The site on this putative bacterial pterin-4-alpha-carbinolamine dehydratase posed a problem of mixed chemistry. Its helices, strands and loops presented acidic and basic side chains alongside prolines, alanines and histidines. A binder had to cover nonpolar patches without leaving the neighboring polar groups stripped of water and unpartnered.

The target sequence was: MSQLLTDGEIDAALAELPHWHRAGRSLVRTIEAPTFPDAIALVDRVAVVAEEANHHPDIDIRWRKVTFALSTHSAGGITESDPALARRIDEEARHSGP

The starting binder, a nanobody of 124 residues, was: QVQLQESGGGLVQTGGSLRLSCKASGRTLSRADVAWSRQAPGKQREFVASIERSEGDTYYSGSVKGRFTVSRDNAKETVYLQMNDLKPEDSAVYYCAAAYDVATGGYFYDEIYWGRGTQVTVSS

Predicted structure:
């Protein structure tokens, strides 16, 4: 499915994703991990779920802060794949621990 | 345990203004991303506005941009939604949510708390 979501559909999705916001054609969340290795471990876990979904975030890592930006580049904006991946990323953030 | 309380709703005429407040007990709001959403009868809940933790950036839905302003007062542990130029389509129950990322000893928790909502009714 590569169909762009309407602004209303995006706002409905964001109502359930309070960590995320819209920035242009992307959904964005920044997660601050306790340590740099924890940040990298989060990225590794997200990489697995992204590959399984065949949908991949843009990732920016600055020390302990990881910013995920989700967009469907082939569609030029936000599709249903983007909030779906956002939910998966939120699950991985909750599963952080030793 | 965090409990959220919205206040400031009520009945207002088209073109009028209201200010909603979101307060937390048990934990500081300065460490939470706070988002306002609303739900009208028979509609899906929709994002309205948000403010990142501390004195972070603000974001708005297209339907409210330019009319609504989200802000926070960390000294009072309160987040506000100033609603100006209100229209009948803004009538809804407004909810705040506080979303925390808490790192504790190598762990972090993704906890989201919701308020009970406050009714805003805009008459023509």
């Amino acid at each position: 499915m590569s169909q762009l979501l309407t602004d209303g559909e995006i706002d409905a999705a964001l109502a359930e994703l309070p960590h995320w916001h819209r920035a242009g054609r992307s959904l964005v969340r920044t997660i601050e991990a306790p340590t740099f290795p924890d940040a990298i471990a989060l990225v590794d876990r997200v990489a697995v779920v992204a590959e399984e979904a065949n949908h991949h975030p843009d990732i920016d890592i600055r020390w302990r802060k990881v910013t995920f930006a989700l967009s469907t580049h082939s569609a030029g904006g936000i599709t249903e794949s983007d909030p779906a991946l956002a939910r998966r990323i939120d699950e991985e953030a909750r599963h952080s621990g030793p | 345990q965090v409990q959220l309380q919205e206040s400031g709703g009520g009945l207002v005429q088209t073109g009028g203004s209201l200010r909603l407040s979101c307060k937390a007990s048990g934990r500081t709001l300065s460490r939470a991303d706070v988002a306002w959403s609303r739900q009208a009868p028979g509609k899906q809940r929709e994002f309205v506005a948000s403010i990142e933790r501390s004195e972070g950036d603000t974001y708005y839905s297209g339907s409210v941009k330019g009319r609504f302003t989200v802000s926070r007062d960390n000294a009072k542990e309160t987040v506000y939604l100033q609603m100006n130029d209100l229209k009948p389509e803004d009538s809804a129950v407004y909810y705040c949510a506080a979303a925390y990322d808490v790192a504790t000893g190598g762990y972090f928790y993704d906890e989201i708390y919701w308020g009970r909502g406050t009714q805003v009714t805009v008459s023509s």

Residues were numbered sequentially along each chain, without an antibody numbering scheme. Every structure and every gain, loss or tie described here was computed rather than measured. Each mutant was compared with the baseline, the best design up to that point, which was initially the starting nanobody.

The first mutant carried serine in place of Ile112, a CDR3 residue that packed against the target's Pro18. Predicted binding dropped sharply, and the mutant could not be placed on the target with confidence. Serine is small and polar, so it probably could not replace the nonpolar surface that isoleucine offered to the proline ring.

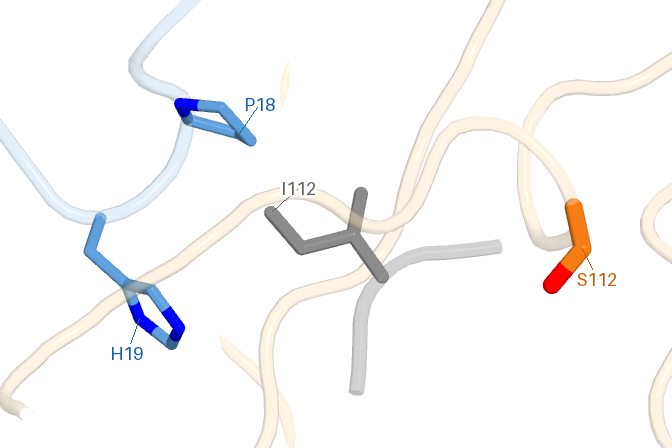
Serine in place of Ile112, laid onto the baseline pose near target Pro18 and His19, with the old side chain gray, the new one orange and target residues blue. Each close-up shows one of several predicted models, with close polar atoms joined by dashes; the text counts only contacts that most of the models share.

In CDR1, the binder's Ala35 also rested on target Pro18. When the binder took on tyrosine in place of Ala35, its predicted engagement with the target was severely impaired. No reliable arrangement of the complex emerged. A position where a methyl group already reached the target likely had no room for an aromatic ring.

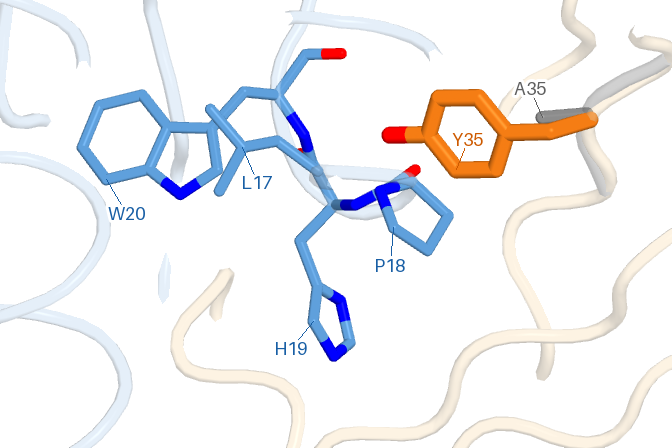
Tyrosine in place of Ala35, laid onto the baseline pose near target Leu17, Pro18, His19 and Trp20.

Glycine was tried in place of Tyr59, a CDR2 residue that both packed against and hydrogen-bonded to His21 on a target strand. Following this mutation, the complex was predicted to be far less stable, and its geometry was uncertain. Removing the side chain took away both means of holding the histidine and may also have loosened the binder's backbone.

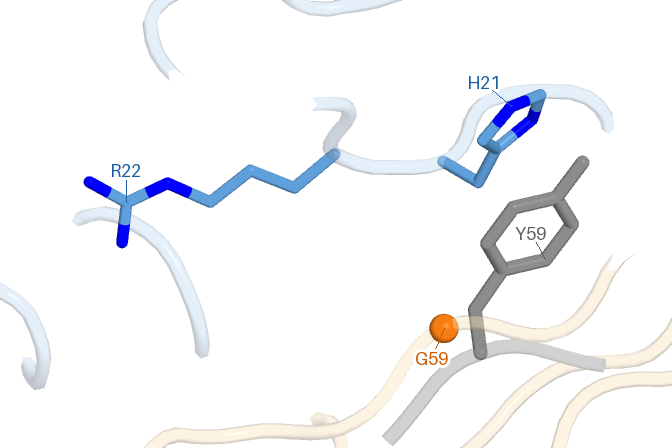
Glycine in place of Tyr59, with target His21 and Arg22.

Binding was next evaluated for valine in place of Phe108, whose ring extended from CDR3 to the target's Ile31, Ala33, Pro34 and Ala93. The mutation neither helped nor hurt predicted binding appreciably. Val108 gave up that packing but formed a backbone-to-backbone hydrogen bond with target Arg94, which may have offset the loss. The baseline kept phenylalanine.

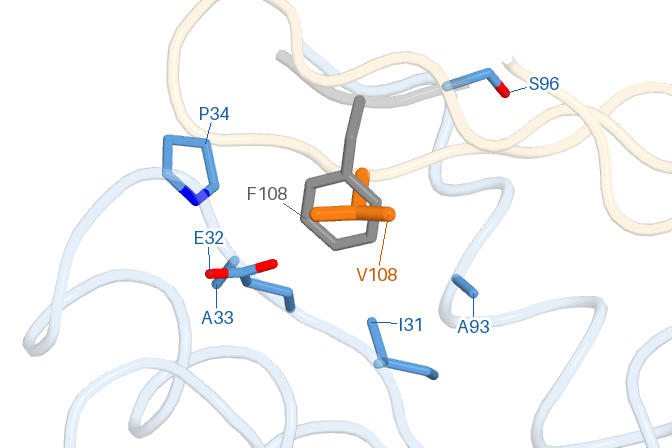
Valine in place of Phe108, with target Ile31, Glu32, Ala33, Pro34, Ala93 and Ser96.

Another mutant had serine in place of Tyr59, the binder's packing and hydrogen-bonding partner for target His21. Modeling suggested that the binder lost affinity. Ser59 only grazed the target's His21 and Arg22, although the binder's Phe108 gained a backbone hydrogen bond to target Ser96. Serine retained a hydroxyl, but apparently on too short a side chain to engage the histidine.

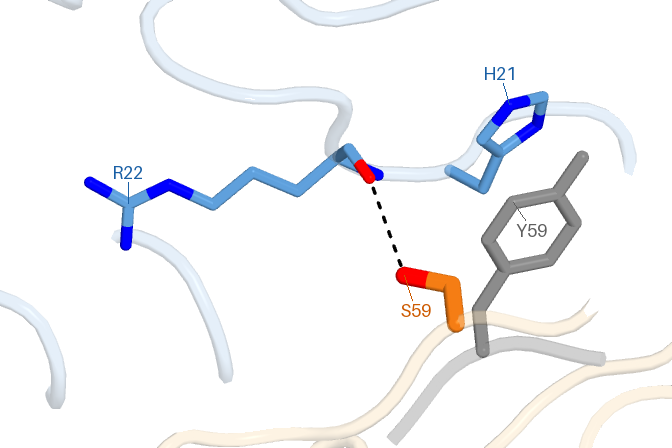
Serine in place of Tyr59, with target His21 and Arg22.

Leucine in place of Ile112 exchanged the binder side chain lying on target Pro18 for its isomer. This mutant was predicted to be strongly affinity-lowering, and no credible bound structure was obtained. Leucine is about as large and hydrophobic as isoleucine but branches one carbon farther from the backbone. Together with the serine result, this suggested that the position depended on isoleucine's particular shape.

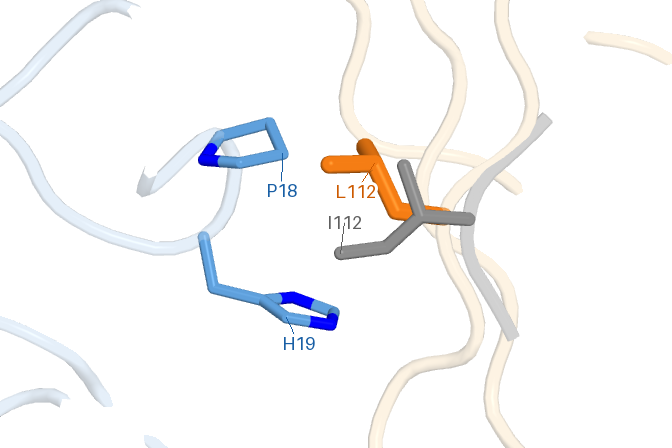
Leucine in place of Ile112, laid onto the baseline pose near target Pro18 and His19.

The binder's Ala99, in CDR3, sat against the target's Pro18 and His19. Given tyrosine in place of Ala99, predicted binding dropped. The nanobody adopted a different pose, in which Tyr99 packed on target Ala23 and Val28. As at position 35, the space beside Pro18 seemed too tight for a large ring, and the alternative contacts evidently did not compensate.

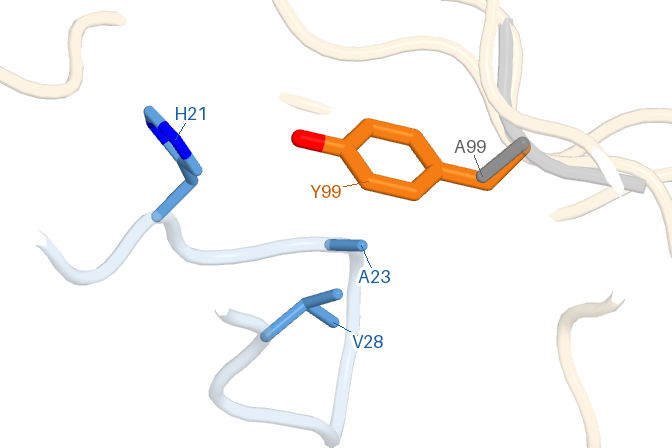
Tyrosine in place of Ala99, with the old binder laid onto the new pose near target His21, Ala23 and Val28.

Methionine was then put in place of Tyr59, which lay against target His21 and hydrogen-bonded to it. The binder's engagement with the target was expected to be greatly impaired, and no pose was convincing. Methionine supplied length and nonpolar surface, but it had neither a flat ring nor a good hydrogen-bonding group, and either omission could have mattered.

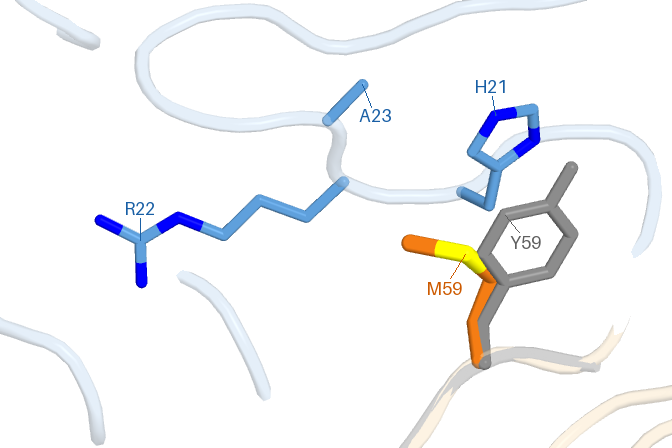
Methionine in place of Tyr59, laid onto the baseline pose near target His21, Arg22 and Ala23.

Phenylalanine in place of Tyr59 removed only the hydroxyl from the binder's partner for target His21. The modeled complex was much less stable, again without a trustworthy pose. A ring alone therefore appeared insufficient, and the histidine seemed to call for some polarity opposite it. The contacts did not explain why phenylalanine fared worse than serine.

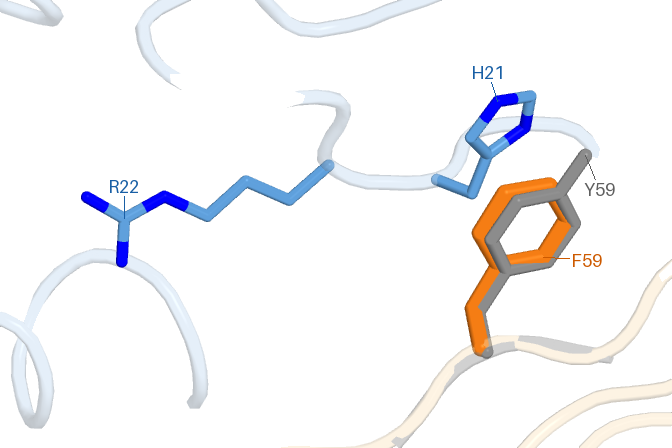
Phenylalanine in place of Tyr59, laid onto the baseline pose near target His21 and Arg22.

Tyrosine in place of Phe108 added a hydroxyl to the binder ring that touched the target's Ile31, Ala33, Pro34 and Ala93. The mutation helped predicted binding. Tyr108 kept the contacts with Ile31, Ala33 and Ala93 and exchanged Pro34 for target Leu42. No hydrogen bond appeared for the hydroxyl, so a better seating of the ring was one possible cause. This mutant became the baseline.

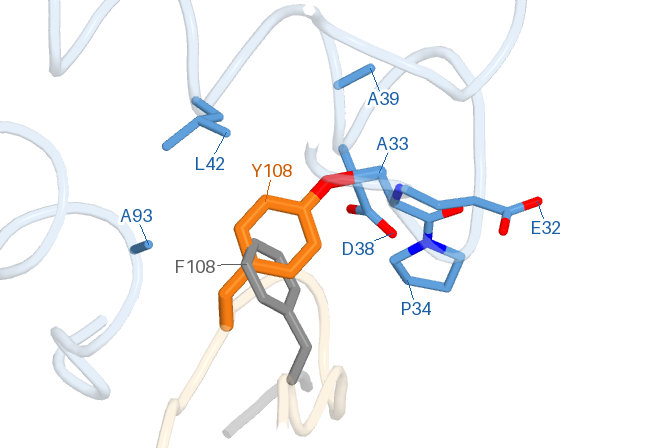
Tyrosine in place of Phe108, with target Glu32, Ala33, Pro34, Asp38, Ala39, Leu42 and Ala93.

In this baseline, the binder's Asp33 in CDR1 hydrogen-bonded to target His19. With tryptophan in place of Asp33, modeling suggested a loss of affinity. Trp33 packed on His19 without that hydrogen bond, and the bond between the binder's Tyr59 and target His21 also disappeared. The bulky indole may have nudged the binder out of register with the neighboring strand.

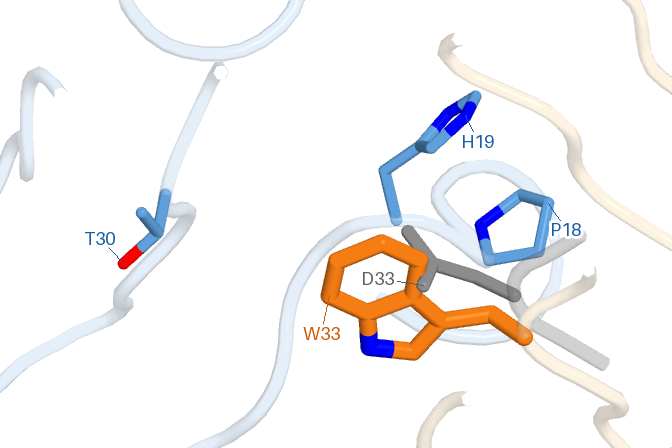
Tryptophan in place of Asp33, with target Pro18, His19 and Thr30.

Histidine in place of Asp33 put a smaller, largely neutral ring where the carboxylate had bonded to target His19. The mutant was predicted to be affinity-enhancing. His33 itself only brushed the target's Pro18 and His19, but other binder residues gained contacts: Ala97 with Pro18, Ile112 with His19, and Arg45 with the backbone of target Ala15, restoring a hydrogen bond seen at the start. Meanwhile, the binder's Tyr108 lost its packing on target Ile31 and Ala93. The benefit was probably indirect, with a ring of modest size letting the binder settle around Pro18. His33 joined Tyr108 in the baseline.

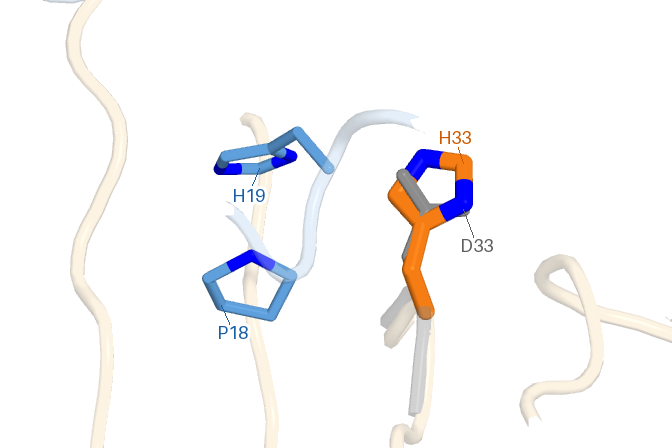
Histidine in place of Asp33, with target Pro18 and His19.

On this background, glutamine was tried in place of Tyr59, which still packed on and hydrogen-bonded to target His21. Predicted binding fell steeply. Gln59 kept the packing, while the binder's Glu52 took up a hydrogen bond to His21 and its Tyr108 regained target Ala93. However, the binder's Arg45 lost its bond to the backbone of target Ala15. A flexible polar side chain seemed a poor substitute for a rigid ring, though these contacts hardly accounted for so large a loss.

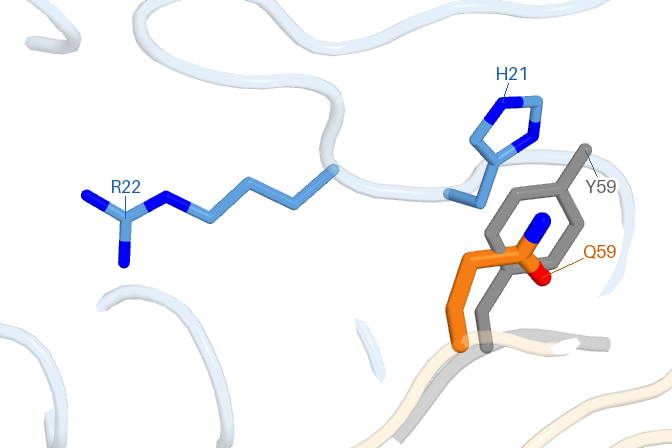
Glutamine in place of Tyr59, with target His21 and Arg22.

Leucine was put in place of Tyr109, a CDR3 residue in only glancing contact with target Arg94. Predicted engagement with the target was enhanced. Leu109 made no lasting contact with the target, but the binder's Tyr100 gained a backbone hydrogen bond to target His19, and its Asp110 packed on target Ala93. Removing a bulky ring may have let CDR3 fit more closely. Leu109 was carried into the baseline.

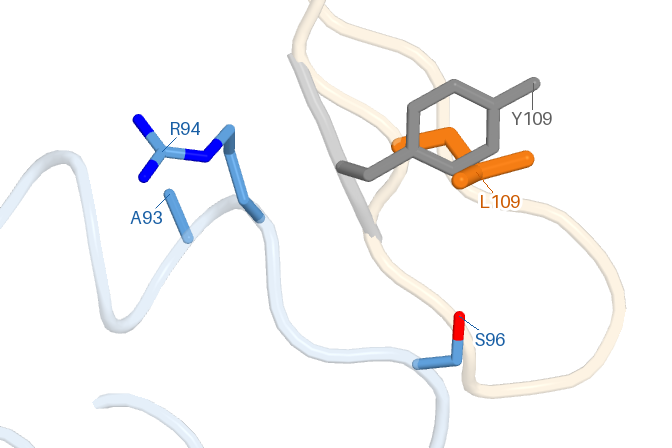
Leucine in place of Tyr109, with target Ala93, Arg94 and Ser96.

The binder's Tyr107, also in CDR3, now lay on Ser96 and Gly97 in the target's C-terminal tail. With threonine in place of Tyr107, the complex was predicted to be about equally stable. Thr107 had no persistent contact with the target, suggesting that packing against this probably mobile tail had contributed little. The baseline retained tyrosine.

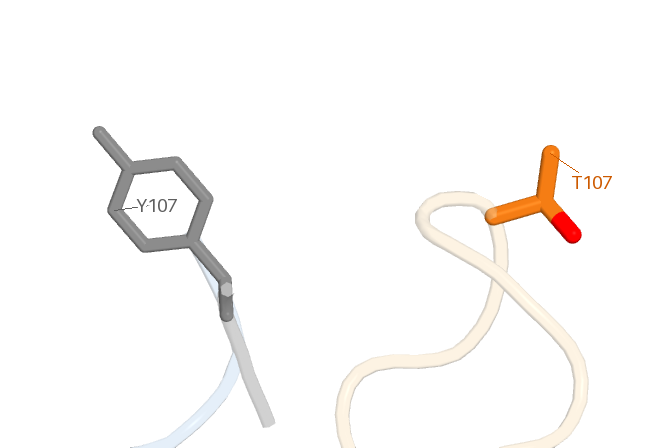
Threonine in place of Tyr107, with the old binder laid onto the new pose and no target residue near enough to be drawn.

Binding was also evaluated for histidine in place of Tyr59, the binder ring that packed on and hydrogen-bonded to target His21. The mutation made little difference to predicted binding. His59 packed on His21 without a hydrogen bond, and the binder's Tyr107 gained contact with target Pro98. Of the residues tried here, only tyrosine and histidine combined a flat ring with a polar group, which suggested that this combination mattered more than one particular bond. The baseline stayed unchanged.

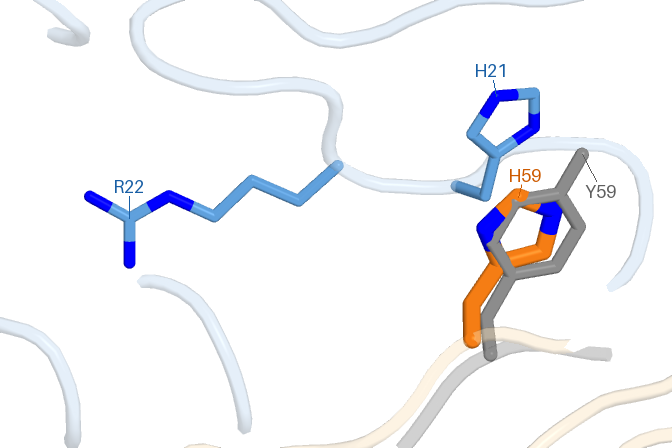
Histidine in place of Tyr59, with target His21 and Arg22.

The best design thus carried histidine in place of Asp33, tyrosine in place of Phe108 and leucine in place of Tyr109. It was predicted to bind far better than the starting nanobody, with a confidently modeled interface in which His33 hydrogen-bonded to the backbone of target Pro18.

Its sequence was: QVQLQESGGGLVQTGGSLRLSCKASGRTLSRAHVAWSRQAPGKQREFVASIERSEGDTYYSGSVKGRFTVSRDNAKETVYLQMNDLKPEDSAVYYCAAAYDVATGGYYLDEIYWGRGTQVTVSS

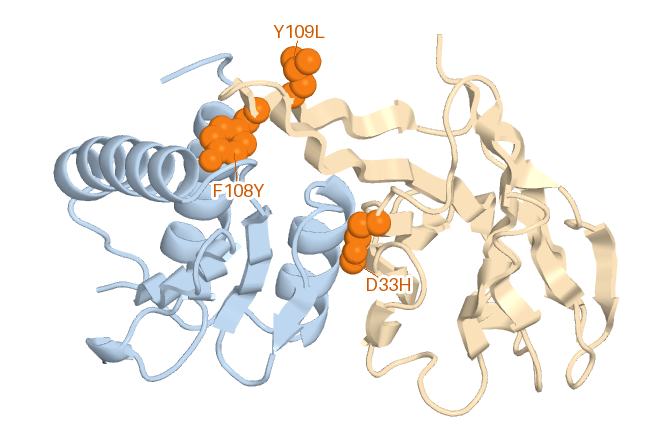
The whole final complex, with the target pale blue, the binder pale orange and the side chains that differ from the start as orange spheres.

Overall, the predictions favored a close nonpolar fit around the target's Pro18 and His19. Pro18 was covered by the binder's Ala35, Ala97, Ala99, Ile112 and Trp114. Positions 35 and 99 did better with alanine than with tyrosine, and position 112 tolerated neither serine nor leucine. At position 33, histidine was preferred to aspartate, and tryptophan was best avoided. Opposite target His21, position 59 called for a polar aromatic residue, tyrosine or histidine, rather than a small, flexible or purely nonpolar one.

Around this center, the binder's Arg53 formed a salt bridge with target Glu32, and its Asp101 and Asp110 did so with target Arg29. The framework residues Gln44 to Phe47 held the target helix spanning Asp11 to Glu16, though none of these outer contacts was tested by mutation. Positions 107 to 109 were more forgiving, with tyrosine favored at 108 and leucine at 109 even though neither was a main contact in the final model. Above all, the predictions favored keeping bulk out of the tight spaces beside Pro18 and keeping a polar ring against His21.